Interviewer: The target is a TfoX N-terminal domain-containing protein from Alphaproteobacteria.

Target sequence: MAQHNEFAEHAHDMLAAVGAPFDSGTHLRRMCGGQGIFCDGVMFALIADDMLYMKVDAETKQDFLDAGGLPFTYERSGKPREMSYVSLPDDANEDVDALRPWAHKALAVTNRAQARKPARKESRKR

Starting nanobody: EVQLVESGGGLVQTGGSLRLSCTASGSISVFYSMGWYRQVPGTQYELVAGIMSNGRTEYEDSVKGRFTISRDNAKNTLYLQMNSLKPEDTGMYYCAGRFFPDFEESWGQGTQVTVSS

Predicted complex (target, then binder):
């Protein structure tokens, strides 16, 4: 089963406290390199090195950056790459009211992405 | 789209060993990470072992010291060496690769591992 992680448990509890749809649809999945945070089966946030990152797109990224968030970066094929994820402002990790608008922005990104995604052939549910 | 095909599962007694292979239809270097996941029907998928593009590995606590993940980029193949098998290791094992740290993944169809007492 998943290894105990106080940061991840706290993040999960905070998101549940935001309210619908996070209160019933949010779950964590351990993945290589961190943990994914899913709402109703769609990943909207990730945890790496005890940092919570939210999914962003062209509509939301600058808001996160302006608030002091840092882009998630990784290496692929020997080259650094940025992902469409940006860390939360510090106060949002401890204050549900501060977290709520950021969590909803991230979920909205996933909803816009799902609306543009062509149908894919899948052999099973993940 | 890169297709993944697992092999090497089967029936083995407690204490035995199996080596799972996952062969890709294209280069596995396109993945940010790859991993072996397992599922007992009716449960969530559980990451058993993972390897990142930079070579870093991760293991579920219950398999540390018993399982070893490795890859051969030239053969586009991911491996899981499973030693000292226990009945609780029984399940369907899937190879999966993730292109980015989000959720876009390629999954195989799975290979059954059954460990008898």
């Amino acid at each position: 089963m998943a290894q105990h992680n106080e940061f991840a448990e706290h993040a999960h509890d905070m998101l549940a406290a935001v309210g619908a749809p996070f209160d019933s649809g949010t779950h964590l999945r351990r993945m290589c390199g961190g943990q994914g945070i899913f709402c109703d089966g769609v990943m909207f946030a990730l945890i790496a090195d005890d940092m919570l990152y939210m999914k962003v797109d062209a509509e939301t990224k600058q808001d996160f950056l302006d608030a002091g968030g840092l882009p998630f970066t990784y290496e692929r094929s020997g080259k650094p790459r940025e992902m469409s994820y940006v860390s939360l402002p510090d106060d949002a990790n401890e204050d549900v009211d501060a977290l709520r608008p950021w969590a909803h922005k991230a979920l909205a990104v996933t909803n816009r992405a799902q609306a543009r995604k062509p149908a894919r052939k899948e052999s099973r549910k993940r | 789209e890169v297709q993944l095909v697992e092999s090497g599962g089967g029936l083995v007694q407690t204490g035995g060993s199996l080596r799972l292979s996952c062969t890709a239809s294209g280069s596995i270097s396109v993945f940010y990470s790859m991993g072996w996941y397992r599922q007992v029907p009716g449960t969530q998928y559980e990451l058993v072992a993972g390897i990142m593009s930079n070579g870093r590995t991760e293991y579920e606590d219950s398999v540390k010291g018993r399982f070893t993940i490795s890859r051969d980029n030239a053969k586009n193949t991911l491996y899981l060496q499973m030693n000292s098998l226990k009945p609780e290791d029984t399940g369907m094992y899937y190879c999966a690769g993730r292109f980015f740290p989000d959720f876009e993944e390629s999954w195989g169809q799975g290979t059954q591992v059954t460990v008898s007492s």

Every structure and binding outcome discussed here is computed, not measured.

Consider p.Ser33Val in the binder, numbering sequentially along each chain. Does it raise, lower, or preserve binding?

Designer: Preserves it, by prediction. Either side chain at this CDR1 position rests against target Cys32. The pose shifts, with binder Glu58 gaining a salt bridge to target Arg30 while binder Arg98 loses a hydrogen bond and nears the target's positive Arg29. These effects may cancel. The starting design remains the incumbent, the best so far, on which each mutant is built.

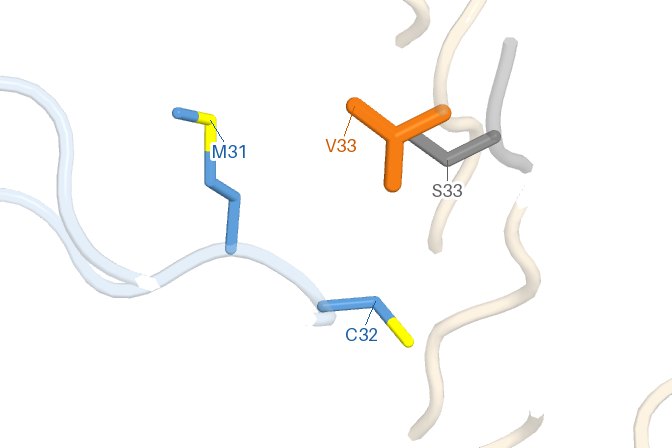
The p.Ser33Val change, with the old side chain gray, the new one orange, and target Met31 and Cys32 blue. In every panel, a dashed line is a polar contact in that particular model; the text follows the consensus of the predictions, so the two can differ.

Interviewer: After p.Asp102Val, does binding go down?

Designer: Yes, it is predicted to drop. In CDR3, aspartate forms a salt bridge with target Lys55 and lies against Met83 and Tyr85. With valine, no reliable pose emerges, plausibly because it cannot supply those polar interactions.

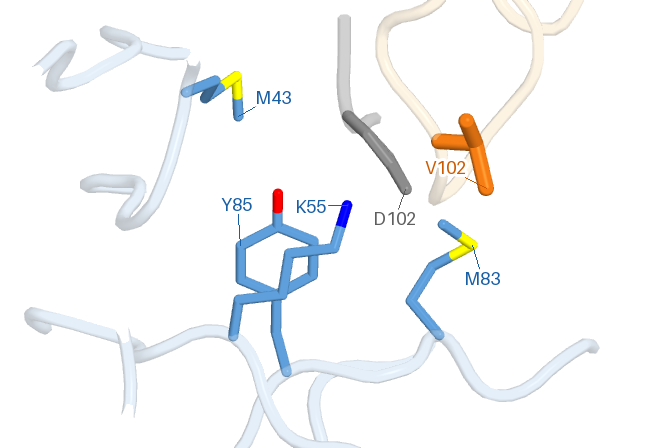
The p.Asp102Val mutant laid onto the earlier pose, beside target Lys55, Met83 and Tyr85.

Interviewer: Is the mutant with p.Ser33Ala and p.Arg98Gly a weaker or stronger partner?

Designer: Apparently neither, in the prediction. Alanine still meets target Cys32, while glycine gives up arginine's contact with Met31 and its hydrogen bond to the Cys32 backbone. The binder moves, and its Tyr37 bonds to that backbone instead, perhaps compensating.

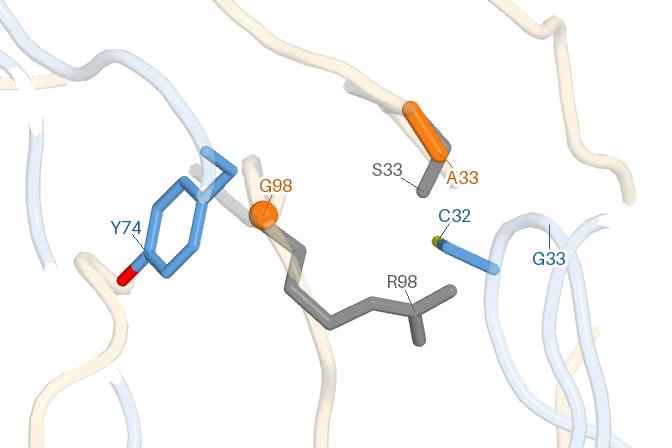
The p.Arg98Gly and p.Ser33Ala changes near target Cys32, Gly33 and Tyr74, with the old binder laid onto the new pose.

Interviewer: Consider p.Val30Glu. What happens to binding?

Designer: It is expected to hold steady. In CDR1, a backbone hydrogen bond to target Arg76 gives way to a salt bridge with that residue and a hydrogen bond to Ser77. The new pairing may only repay the cost of taking a charge out of water.

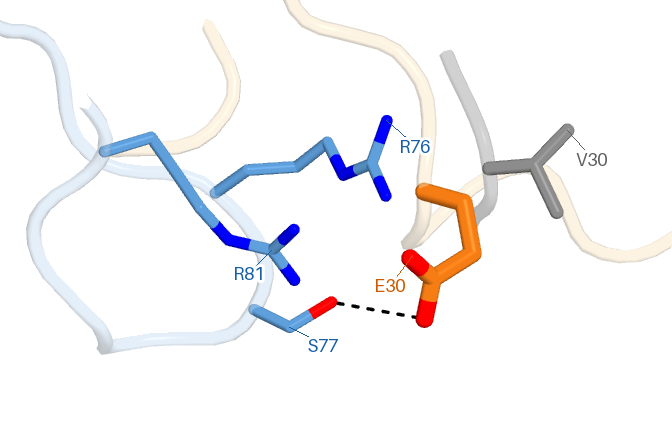
The p.Val30Glu change beside target Arg76, Ser77 and Arg81.

Interviewer: Does binding fall after p.Ser29Phe with p.Asp102Gly?

Designer: Yes, predicted binding falls. Binder Ser29 only grazes target Ser77, whereas Asp102 holds the bridge to target Lys55. The mutant has no dependable pose. Losing aspartate is the likelier cause, though the changes are not separated.

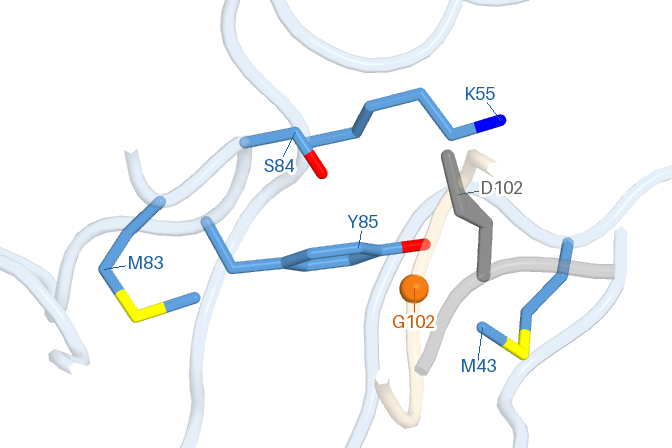
The p.Asp102Gly change near target Lys55, Met83, Ser84 and Tyr85.

Interviewer: Do p.Asp102Val and p.Glu105Gln make a weaker or stronger partner?

Designer: Weaker, the prediction suggests. They remove the CDR3 charges that pair with target Lys55 and Arg29, and the binder's placement becomes uncertain. Valine is already harmful alone, so glutamine's effect is unknown.

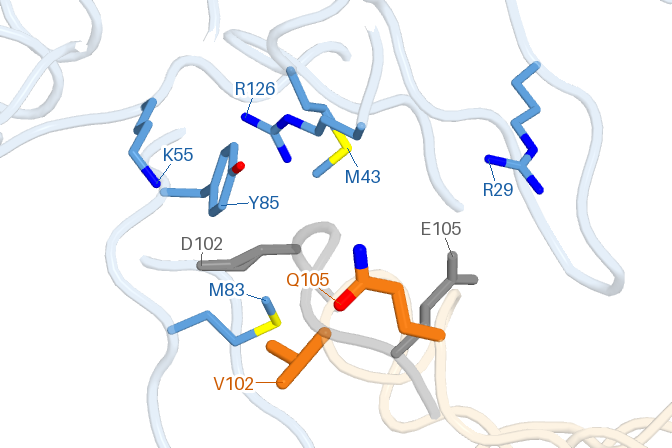
The p.Asp102Val and p.Glu105Gln changes near target Arg29, Lys55 and Tyr85.

Interviewer: Take p.Asp102Tyr. Does it raise, lower, or preserve binding?

Designer: Lowers it, as modelled. An aromatic ring might seem suited to target Met83 and Tyr85, but it cannot replace the salt bridge to Lys55, and no convincing pose results. The site seems to prefer a small acidic residue.

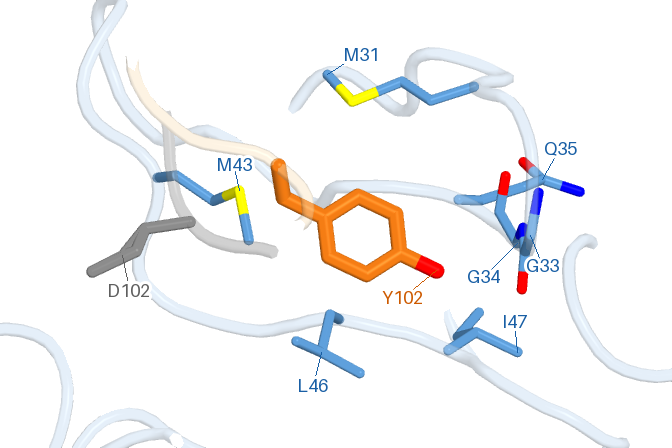
The p.Asp102Tyr change with target Met31, Gln35, Met43 and Leu46.

Interviewer: After p.Arg56Trp and p.Asp102Glu, does binding go down?

Designer: Yes, computed binding declines. In CDR2, Arg56 only brushes target Gly33. Glutamate keeps the charge that pairs with target Lys55, yet the pose is unresolved. Its extra length may spoil the fit, or the bulky tryptophan may be responsible.

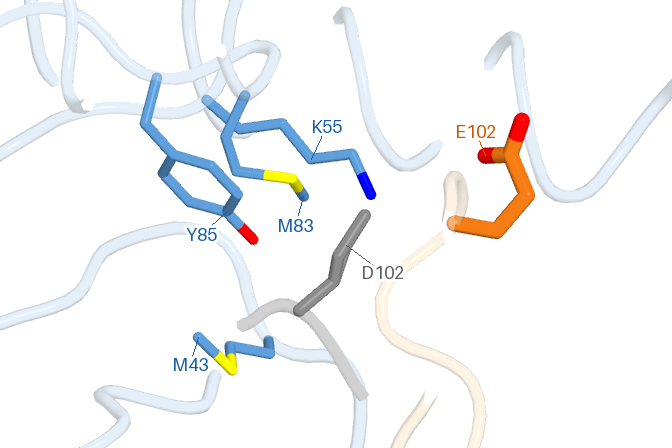
The p.Asp102Glu change laid onto the earlier pose, near target Lys55, Met83 and Tyr85.

Interviewer: Is the mutant with p.Tyr32Leu and p.Phe100Ile weaker or stronger?

Designer: Far stronger, by prediction, and it becomes the incumbent. Both original rings press against target Tyr74. Leucine in CDR1 keeps that contact, while isoleucine in CDR3 keeps only phenylalanine's other partner, Met83. The pose shifts, bringing binder Tyr37 against target Arg29, binder Glu58 into a salt bridge with Arg30, and the backbone of binder Ser29 into a hydrogen bond with Arg76. Smaller hydrophobic side chains may let the surfaces settle together, though neither change can be credited alone.

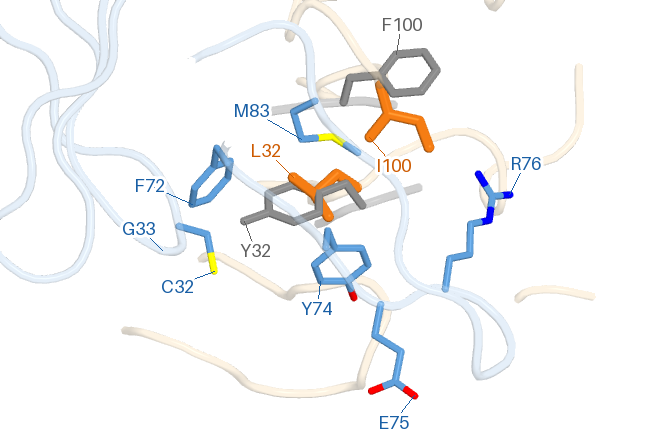
The p.Phe100Ile and p.Tyr32Leu changes near target Phe72, Tyr74 and Met83.

Interviewer: Consider p.Phe103Gly. Which way does binding move?

Designer: Up, in the prediction, making this the incumbent. The CDR3 phenylalanine touches target Met43, Leu46, Phe72, Met83 and Tyr85, a patch glycine hardly reaches. Binder Leu32 gains contact with target Met83, and binder Arg98 with Met43. The loop may sit more comfortably without the ring, but the contacts do not clearly explain the gain.

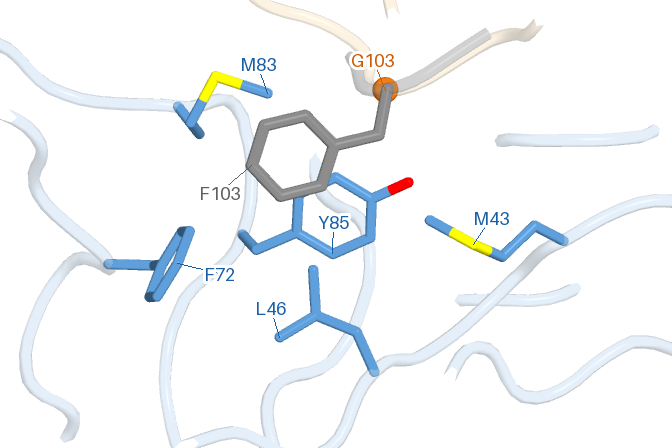
The p.Phe103Gly change among target Met43, Leu46, Phe72, Met83 and Tyr85.

Interviewer: Does binding drop after p.Glu105Tyr?

Designer: Yes, it is predicted to drop sharply. Glutamate makes a salt bridge with target Arg29, and its backbone bonds to Arg124. Tyrosine yields no trustworthy pose. Lost charge and added bulk could both contribute.

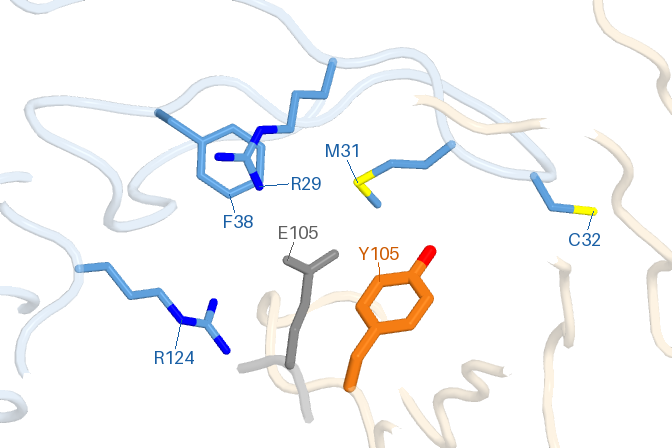
The p.Glu105Tyr change near target Arg29, Phe38 and Arg124.

Interviewer: With p.Arg56Asn and p.Pro101Tyr, is the binder a weaker or stronger partner?

Designer: Much weaker, it appears from the prediction. Asparagine loses a marginal contact with target Gly33. Tyrosine retains a hydrogen bond to target Ser84 but loses proline's backbone-to-backbone bond there, and binder Asp102 loses its bond to target Tyr85. Proline's rigidity may hold CDR3 in register, although its role is not isolated.

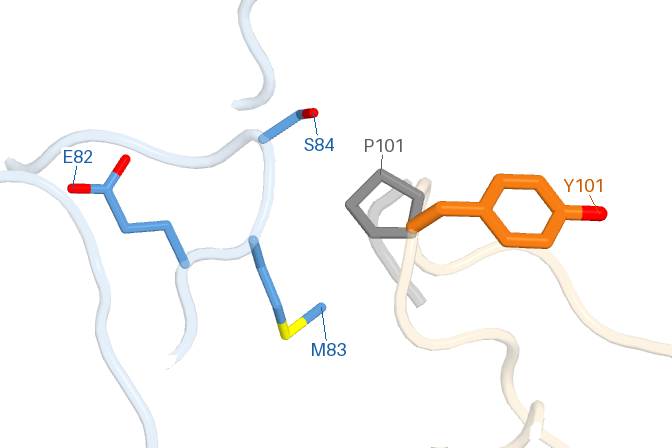
The p.Pro101Tyr change beside target Glu82, Met83 and Ser84.

Interviewer: Consider p.Ser33Leu with p.Pro101Thr. Do they raise, lower, or preserve binding?

Designer: Lower it greatly, as computed. Serine lies against target Cys32 and proline's backbone bonds to Ser84, whereas the mutant cannot be placed with confidence. That again fits a shaping role for proline, though leucine could also crowd target Cys32.

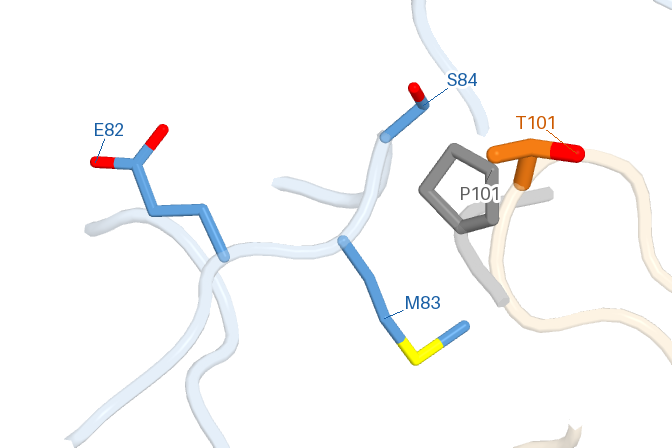
The p.Pro101Thr change beside target Glu82, Met83 and Ser84.

Interviewer: After p.Arg98Tyr and p.Asp102Asn, does binding go down?

Designer: Yes, steeply, in the prediction. Tyrosine keeps contact with target Met31 and replaces a like-charge encounter with Arg29 by a hydrogen bond, which looks helpful. But asparagine loses aspartate's backbone bond to target Tyr85, and binder Glu104, now the partner of target Lys55, loses that salt bridge. I suspect this disruption outweighs any benefit.

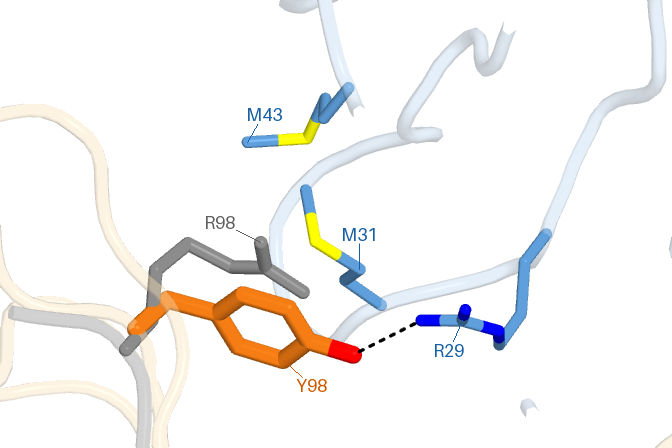
The p.Arg98Tyr change near target Arg29, Met31 and Met43.

Interviewer: Is the mutant with p.Ser29Leu and p.Arg98Leu a weaker or stronger partner?

Designer: Stronger, by prediction, and it takes over as incumbent. Binder position 29 keeps its backbone bond to target Arg76. Binder Leu98 rests on target Met31 and Met43 as arginine does, without putting a positive charge beside Arg29. Relief of repulsion is a reasonable explanation, though binder Leu29 may contribute.

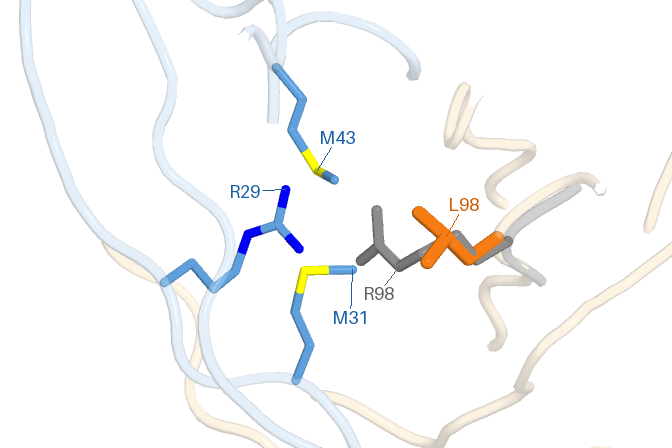
The p.Arg98Leu change near target Arg29, Met31 and Met43.

Interviewer: Take p.Gly103Leu. Does it raise, lower, or preserve binding?

Designer: Preserves it, as modelled, so glycine stays. Leucine reaches target Met43, Phe72, Met83 and Tyr85, where glycine makes little or no contact. Since phenylalanine also brings no advantage over glycine, covering this patch seems unnecessary.

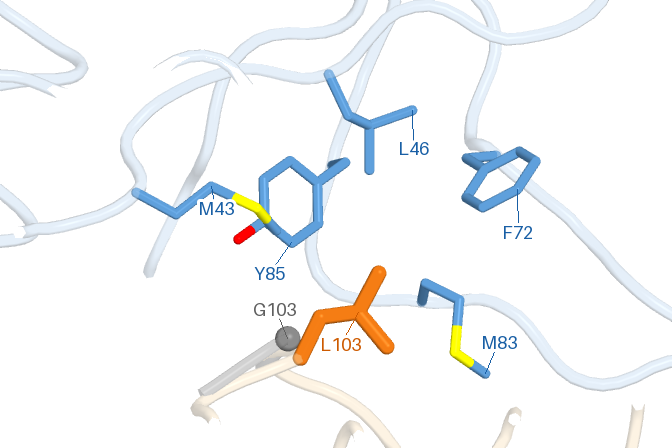
The p.Gly103Leu change among target Met43, Leu46, Phe72, Met83 and Tyr85.

Interviewer: Does binding decrease after p.Leu32Val with p.Gly50Pro?

Designer: Yes, a large decrease is predicted. Leucine sits against target Tyr74 and Met83, and the CDR2 glycine skims Cys32. The mutant has no reliable pose. Valine may be too short, or proline may distort the backbone.

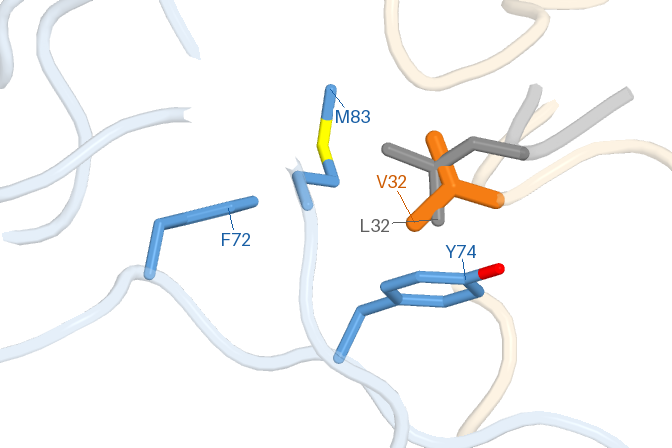
The p.Leu32Val change near target Phe72, Tyr74 and Met83.

Interviewer: Do p.Asp102Gly and p.Glu105Asp give a weaker or stronger partner?

Designer: Far weaker, the prediction suggests. Glycine loses aspartate's hydrogen bonds to target Lys55, Ser84 and Tyr85. At binder position 105, the shorter acid loses the salt bridge to target Arg29 and scarcely reaches Phe38. Framework contacts with target Arg126 also disappear. Reach may matter alongside charge, but either change could drive the loss.

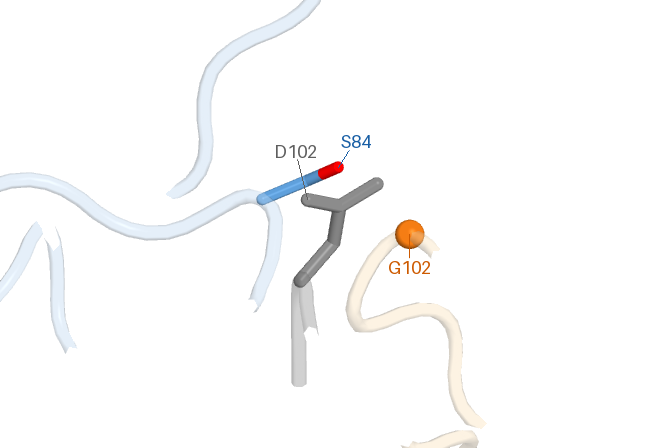
The p.Asp102Gly change beside target Ser84, with the old binder laid onto the new pose.

Interviewer: Which design is best overall?

Designer: The incumbent carrying p.Ser29Leu, p.Tyr32Leu, p.Arg98Leu, p.Phe100Ile and p.Phe103Gly. It is predicted to bind far better than the start, with a confidently modelled interface.

Its sequence is: EVQLVESGGGLVQTGGSLRLSCTASGSILVFLSMGWYRQVPGTQYELVAGIMSNGRTEYEDSVKGRFTISRDNAKNTLYLQMNSLKPEDTGMYYCAGLFIPDGEESWGQGTQVTVSS

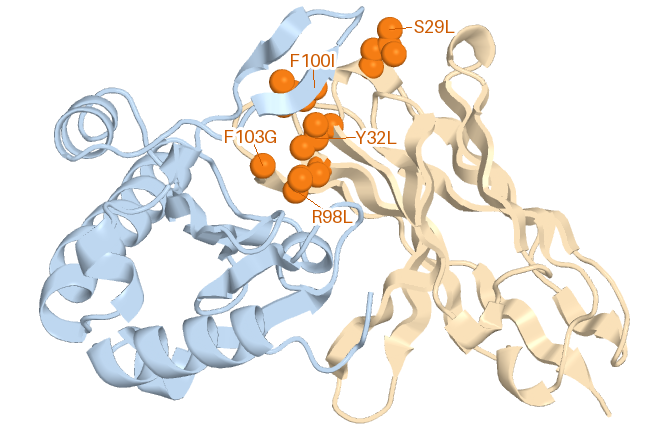
The whole final complex, with the target pale blue, the binder pale orange, and side chains that differ from the start as orange spheres.

Interviewer: What does this target want from a binder?

Designer: The predictions favor a CDR3 that hydrogen-bonds around target Ser84 and offers acids to nearby positive charges. Binder Pro101 pairs backbones with Ser84, and binder Asp102 bonds to target Lys55, Ser84 and Tyr85. Binder Glu104 forms salt bridges with target Lys55 and Lys117, and binder Glu105 with Arg29.

They also favor medium-sized aliphatic side chains: binder Leu32 and Ile100 against the target's Tyr74 and Met83 surface, and binder Leu98 against Met31 and Met43. Glycine or leucine serves at binder position 103. Around this core, the binder's Met52 and Glu58 cover target Cys32, while its framework meets target Arg29 to Met31 and Arg126.

The predictions argue against replacing binder Asp102, since every mutant that does so fares worse, and against phenylalanine at 103 or tyrosine at 105. More tentatively, because the evidence comes from paired changes, they favor keeping binder Pro101 and avoiding positive charge beside target Arg29. Extra contacts alone do not guarantee better predicted binding.